Interviewer: What is the target?

Designer: An Aspergillus protein containing a translation elongation factor IF5A C-terminal domain, possibly shown only in part. Its site combines strands, a helix end and loops.

Interviewer: The target sequence is: MSDNEQHSHQSEASKLRERGHMVIDGRPCAILKKSTLDYQLYFVARDLFTGKELEATLDQDASVEVPQVTRMEFPLSYIDNGFLHLIEPGGTEKDNVRLPDNEIGRQITEFNEAGTDVTVTVIAAMGEEAAISVKEAC

The starting 77-residue minibinder is: QTIREVRREMREGNIDLLAARNGPDFAARYRAEKRRQKRALNRLAKRYGSRNREVRFLYFLRFRIMRFFERIARARQ

Co-folded model of the target and the binder:
């Protein structure tokens, strides 16, 4: 979580699977498609944070960086200046996650204004964090 | 509505929840009071600023107290 921003490991390209993760052009990506052509591997992946599709063609034994990706849920306390103020386990405030400018962010805002308590799911990889879903809390 | 008034109303609401903790309608009371306190704090934040120290403390205090009541509400289901 707090120390996840530098975590990655090397793997062989042949070991990567669809729905797994890989680093392409320095970006943490979710693998969408893996194809095998002429002893090479072709990956289509999506940047976890920008949503941009990226591609890589690699030999089967090529070394590929695999990011450590974590998903955690945090109760929302309040929203301030475009940032979510979330509550970490142990009760401390986490204030470094932006309110996303998308449908998830609109849902979070709507719940917050209505007085509904919510839990926000935050994805973290390689030093970046983003809110990716929201649900009502008990 | 002032910070002092909201703090008092939150305290009174928490006392009412505690008194009702063994009642058959506790979970509904808990959810309603949770929402009421959140809305009251949101109004304070709009009036005094969300960075006001006392307002931020009240959000934190509410979270701590509502975790306690959540455990009771779950045990009643």
């Amino acid at each position: 979580m707090s120390d996840n921003e530098q975590h990655s490991h090397q793997s062989e390209a042949s070991k990567l699977r669809e729905r797994g993760h890989m680093v392409i052009d320095g970006r943490p990506c979710a693998i969408l498609k893996k194809s095998t052509l002429d002893y090479q591997l072709y990956f289509v992946a999506r940047d976890l944070f920008t949503g941009k599709e990226l591609e890589a063609t690699l030999d089967q034994d090529a070394s590929v960086e695999v990011p450590q990706v974590t998903r955690m849920e945090f109760p929302l306390s309040y929203i301030d200046n475009g940032f979510l103020h979330l509550i970490e386990p142990g009760g401390t405030e986490k204030d470094n996650v932006r309110l996303p400018d998308n449908e998830i962010g609109r849902q979070i805002t709507e719940f917050n204004e209505a007085g509904t308590d919510v839990t926000v799911t935050v994805i973290a990889a390689m030093g970046e964090e983003a809110a990716i879903s929201v649900k009502e809390a008990c | 509505q002032t910070i002092r008034e909201v703090r008092r109303e939150m305290r009174e609401g928490n006392i009412d929840l505690l008194a009702a903790r063994n009642g058959p309608d506790f979970a509904a009371r808990y959810r309603a009071e949770k929402r009421r306190q959140k809305r009251a704090l949101n109004r304070l934040a709009k009036r005094y600023g969300s960075r006001n120290r006392e307002v931020r403390f009240l959000y934190f205090l509410r979270f701590r107290i509502m975790r306690f009541f959540e455990r009771i509400a779950r045990a009643r289901q």

How do they meet?

Designer: The binder's second helix lies along target N112 to G115, and the following loop reaches D80. Its third helix faces target P75, Y78, I87 and D117. Every structure and outcome here comes from a prediction model, and no binding has been measured.

Interviewer: The starting design is our baseline. Claim: a variant with K to A at position 34 and R to Q at position 35, both in the second helix, is predicted to bind about equally. True or false?

Designer: False; it is predicted to bind better. Binder Q35 stays against target G115 and adds a hydrogen bond to the A114 backbone, which may outweigh binder positions 30 and 34 losing theirs to C138. Both mutations enter the baseline.

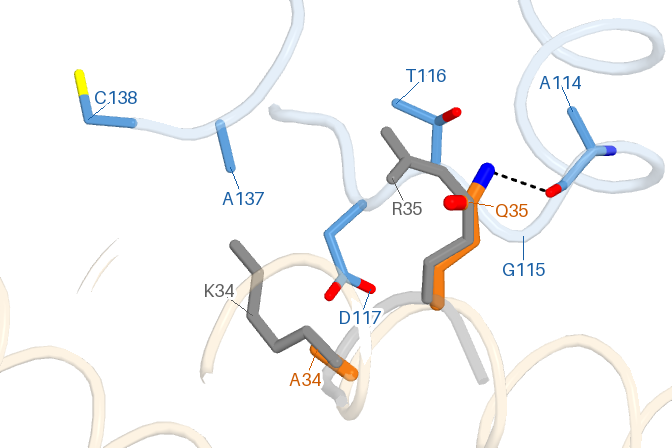
K to A at position 34 and R to Q at position 35 near target A114, G115 and C138, with old side chains gray, new ones orange and target residues blue. The close-ups each come from a single predicted structure, whose polar contacts are dashed; only those that persist from model to model count as bonds in the text.

Interviewer: True or false: Q to R at position 35 with R to N at position 39, a turn further along, strengthens predicted binding.

Designer: False; predicted binding weakens, so the baseline stays. Binder R35 adds a hydrogen bond to target T116, but N39 leaves A114 for the G115 backbone. The shorter side chain may cover this helix end less well.

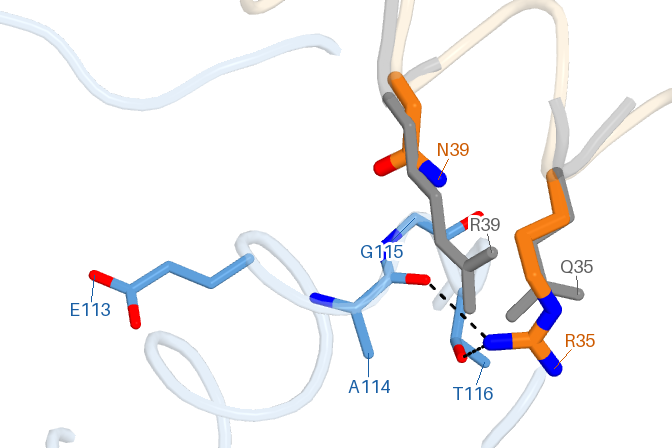
Q to R at position 35 and R to N at position 39 beside target E113 to T116.

Interviewer: Would S to F at position 50 in the loop, with Y to A at position 59 and F to I at position 60 in the third helix, be expected to raise or lower binding?

Designer: Lower it sharply, the model predicts, and it cannot place this variant reliably. In the baseline, binder S50 hydrogen-bonds to target D80 and Y59 rests against Y78. Losing either could matter.

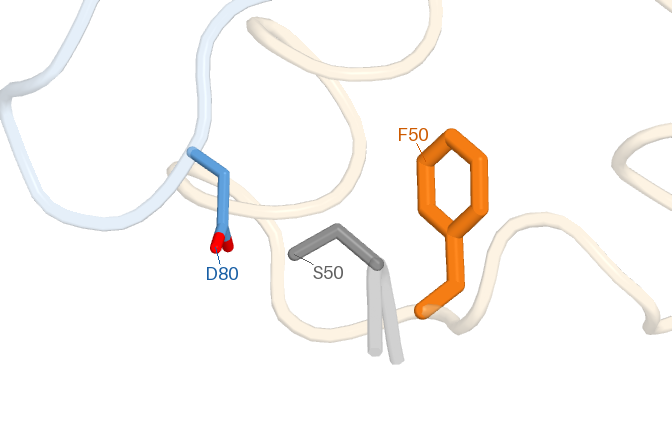
S to F at position 50 near target D80, with the variant laid onto the earlier pose.

Interviewer: Claim: K to R at position 38 in the second helix, S to A at position 50 and E to R at position 70 in the third helix leave predicted binding about equal.

Designer: False; predicted binding improves. Binder R38 keeps lysine's contacts with target S77, N112 and G115, adding a hydrogen bond to the L76 backbone and a salt bridge to D117. Arginine's broad, charged tip can serve several partners at once. Binder A50 trades its hydrogen bond for nonpolar contact with Y78, staying against D80, and R70 settles against C138. All three share the credit and join the baseline.

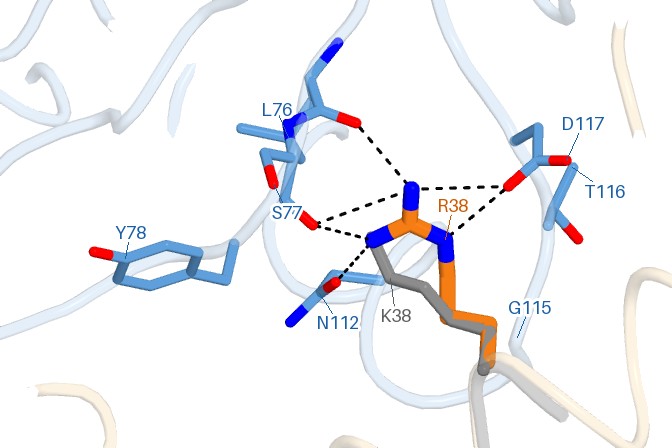
K to R at position 38 among target L76, S77, N112 and D117.

Interviewer: True or false: R to L at position 38 with A to H at position 50 strengthens modelled binding.

Designer: False; predicted binding is much weaker. Leucine cannot make arginine's polar bonds and keeps only target G115. Binder H50 still touches Y78 and D80, but neighboring R51 loses its D80 salt bridge.

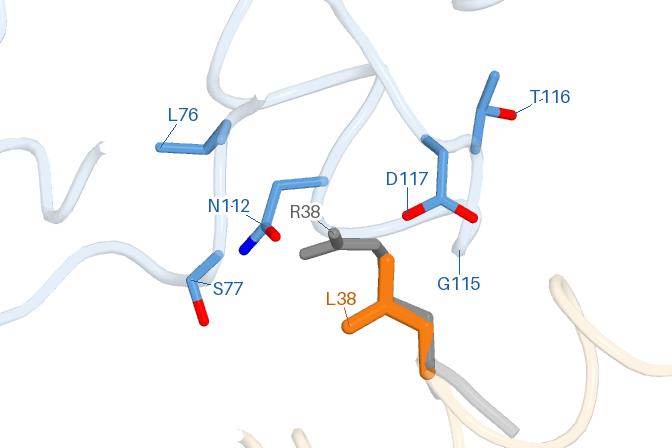
R to L at position 38 near target S77, G115 and D117.

Interviewer: Would R to M at position 39, N to D at position 42 in the same helix and Y to I at position 59 be expected to raise or lower binding?

Designer: Most likely lower it greatly, and no dependable pose emerges. Binder N42 donates a hydrogen bond to the target N112 backbone, which charged aspartate cannot do, though the other mutations may contribute.

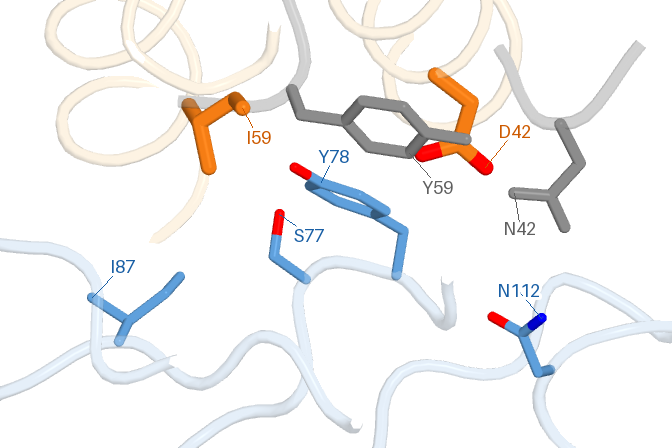
Y to I at position 59 and N to D at position 42 near target Y78 and N112.

Interviewer: Claim: R to W at position 39 with F to L at position 60 is predicted to bind about as well as the baseline.

Designer: False; it is predicted to bind worse. Yet binder W39 hydrogen-bonds to the backbone of target E113 and A114, and L60 reaches I87. These added contacts don't explain the decline.

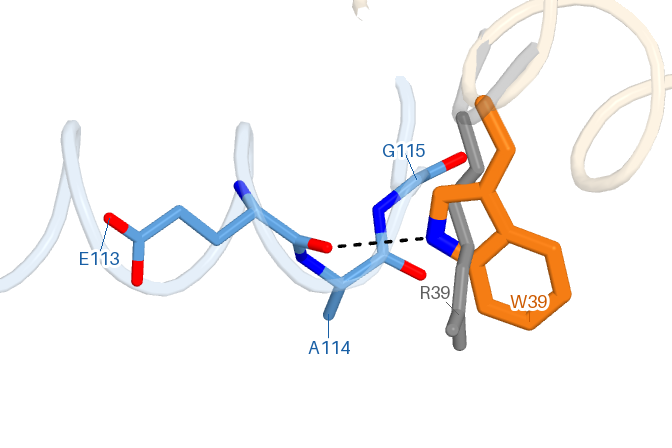
R to W at position 39 beside target E113, A114 and G115.

Interviewer: True or false: R to K at position 38, N to S at position 42 and R to L at position 56, in the third helix, strengthen computed binding.

Designer: False; predicted binding falls steeply and the placement is uncertain. The mutations remove binder arginines that touch target D117 and Y78, and serine may be too short to reach N112.

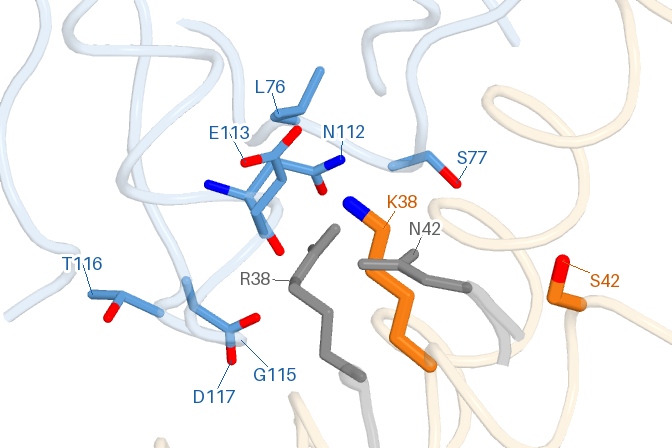
R to K at position 38 and N to S at position 42 near target N112 and D117, with the variant laid onto the earlier pose.

Interviewer: Would N to S at position 42 with F to E at position 60 be expected to raise or lower binding?

Designer: Lower it greatly, in the prediction, again without a trustworthy pose. Binder F60 only grazes target G91, but glutamate could be repelled by nearby E93. Losing N42's hydrogen bond is also a plausible cause.

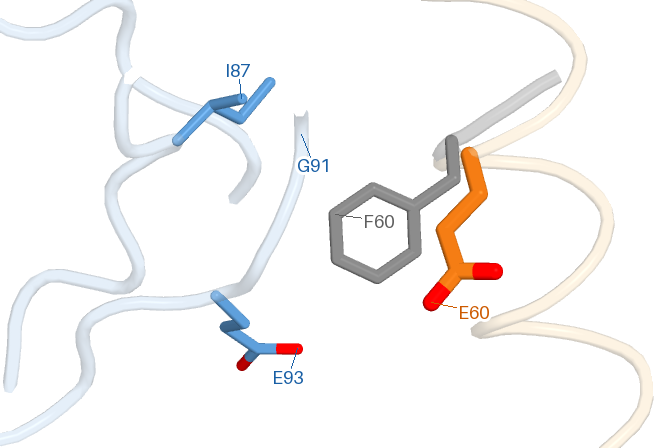
F to E at position 60 near target I87, G91 and E93.

Interviewer: Claim: R to Y at position 62 and F to W at position 63, both in the third helix, leave modelled binding about equal.

Designer: False; predicted binding is far worse. Binder W63 keeps target P75 and I87 and reaches further, but Y62 replaces the D117 salt bridge with a neutral side chain's hydrogen bond. Binder R39 and R51 lose A114 and D80, suggesting that the larger rings shift the binder.

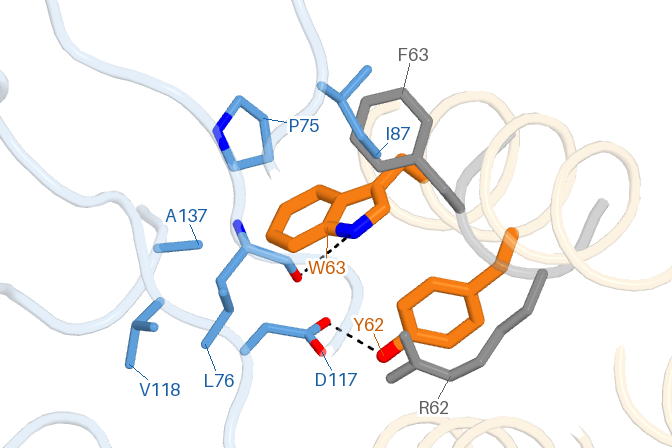
R to Y at position 62 and F to W at position 63 near target P75, I87 and D117.

Interviewer: True or false: R to F at position 39 with Y to R at position 59 strengthens predicted binding.

Designer: False; much weaker binding is expected. Binder F39 covers target A114 and G115, and R59 still meets Y78, though without an aromatic ring. Binder R51 switches from D80 to D95, perhaps reflecting a poorer overall fit.

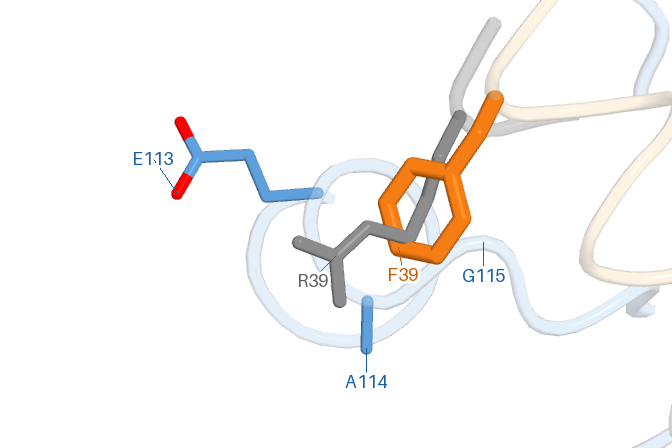
R to F at position 39 beside target E113, A114 and G115.

Interviewer: Would N to E at position 42, Y to V at position 59 and F to I at position 63 be expected to raise or lower binding?

Designer: Most likely lower it a great deal. Binder I63 retains target P75 and I87, but E42 abandons the N112 backbone for Y78, while V59 leaves Y78 for I87. The loop also loses D80, so the interface appears to slip.

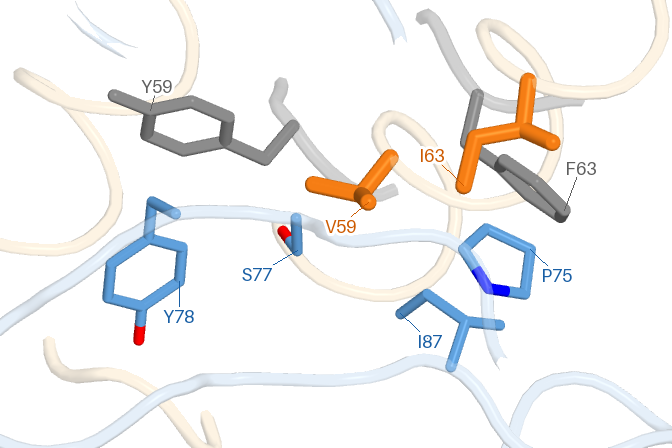
F to I at position 63 and Y to V at position 59 near target P75, Y78 and I87.

Interviewer: Claim: R to Q at position 51 in the loop, R to P at position 53 near the third helix's start and F to A at position 60 leave computed binding about equal.

Designer: False; predicted binding improves. Binder Q51 exchanges the salt bridge for hydrogen bonds to target Y78 and D80, although R56 loses Y78. Neither P53 nor A60 touches the target steadily, but proline may steady the helix's first turn. The three enter the baseline together.

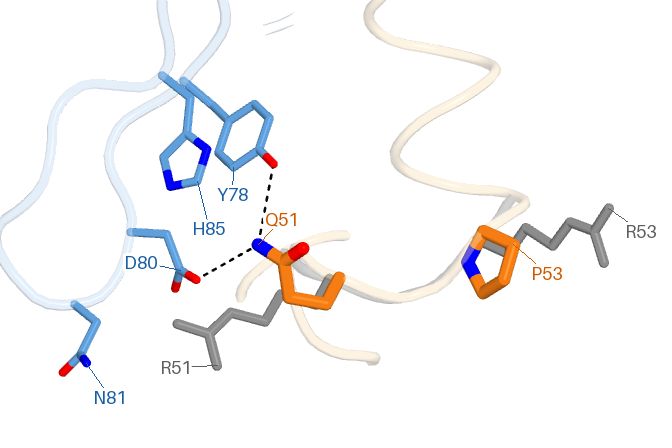
R to Q at position 51 and R to P at position 53 near target Y78 and D80.

Interviewer: True or false: R to M at position 38, R to I at position 39 and F to I at position 63 strengthen modelled binding.

Designer: False; predicted binding gets weaker. Binder M38 and I39 still touch target G115 and A114, but lose the arginines' polar bonds, a likely cost beside exposed backbone. Binder I63 moves from P75 to S77, keeping I87.

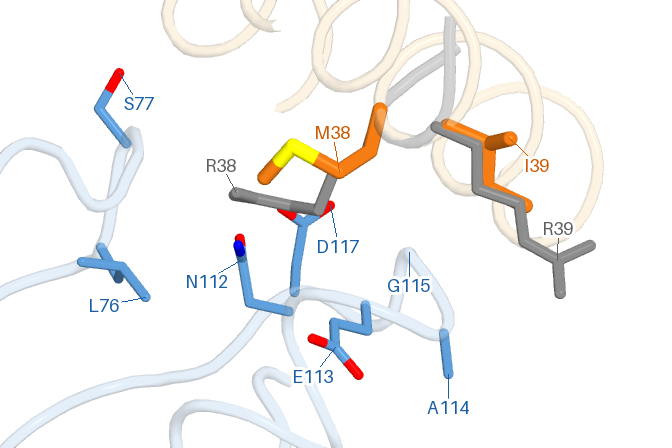
R to M at position 38 and R to I at position 39 near target A114, G115 and D117.

Interviewer: Would A to K at position 50 with R to Y at position 74, late in the third helix, be expected to raise or lower binding?

Designer: Lower it sharply, the model predicts. Binder Y74 keeps arginine's contact with target C138. Binder K50 bonds to the I79 backbone, but both it and Q51 lose Y78, so lysine may crowd the loop.

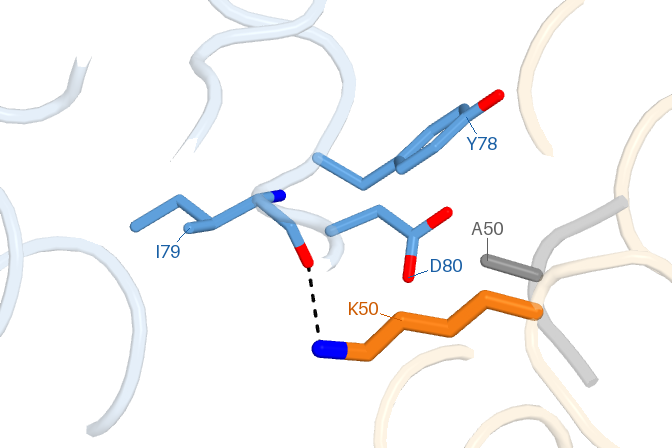
A to K at position 50 beside target Y78, I79 and D80.

Interviewer: Claim: A to G at position 34 with F to Y at position 63 is predicted to bind about as well as the baseline.

Designer: True; predicted binding is about equal, and the baseline stays. Binder position 34 hardly meets the target either way, and Y63 preserves the ring against target P75 and I87.

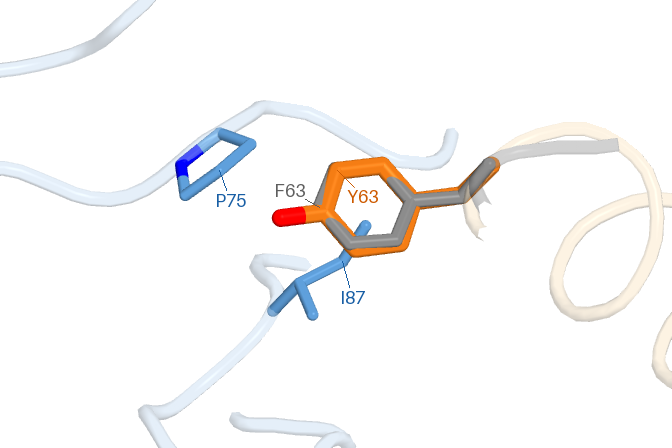
F to Y at position 63 beside target P75 and I87.

Interviewer: True or false: A to T at position 34, A to N at position 50 and F to M at position 63 strengthen computed binding.

Designer: False; predicted binding drops greatly. Binder T34 and N50 gain hydrogen bonds to target D117 and D80. However, Q51 loses Y78 and M63 slides from P75 to S77, which may cost more.

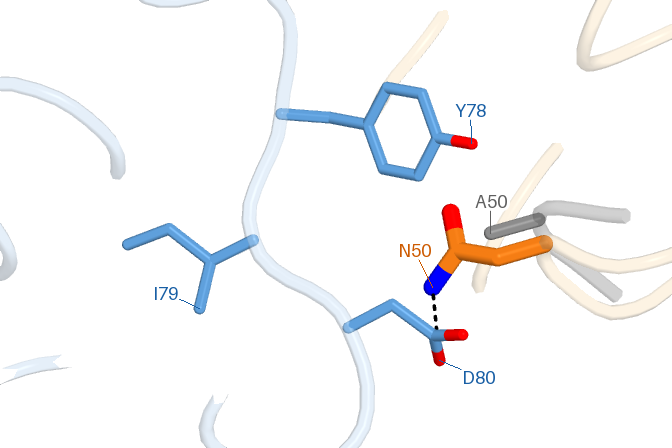
A to N at position 50 beside target Y78, I79 and D80.

Interviewer: Would R to K at position 39, Y to S at position 59 and R to F at position 62 be expected to raise or lower binding?

Designer: Most likely lower it greatly; the model finds no convincing arrangement. The binder gives up its ring against target Y78 and its position 62 charge opposite D117, while lysine may not reproduce R39's hold on A114.

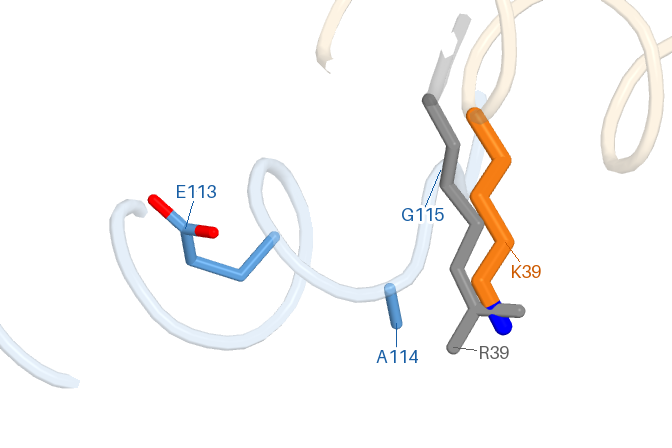
R to K at position 39 near target E113, A114 and G115.

Interviewer: Which design comes out best?

Designer: The baseline that gained Q51, P53 and A60, on top of A34, Q35, R38, A50 and R70. Its modelled interface is confident, and its predicted binding is far better than the start's.

Its sequence is: QTIREVRREMREGNIDLLAARNGPDFAARYRAEAQRQRRALNRLAKRYGAQNPEVRFLYALRFRIMRFFRRIARARQ

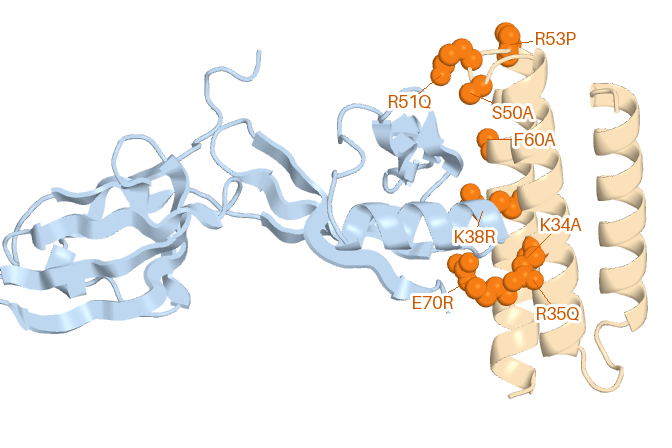
The final complex, with the target pale blue, the binder pale orange and side chains that differ from the start as orange spheres.

Interviewer: What does this target want from a binder?

Designer: Mutations always come in groups here, so individual preferences are inferences. The predictions favor hydrogen-bond donors facing the target's exposed backbone: binder R38 bridging L76, S77, N112 and D117, R39 at A114, and N42 at N112. They favor binder arginines at 56 and 62 opposite target E93 and D117, tyrosine at 59 against Y78, and phenylalanine or tyrosine at 63 over P75 and I87. In the loop, a small A50 beside a polar Q51 suits target Y78 and D80.

They disfavor nonpolar replacements for binder R38, R39 or R62, acidic or shorter side chains at 42, loss of the ring at 59, and anything larger than serine at 50. Extra contacts are a poor guide when the existing ones are displaced.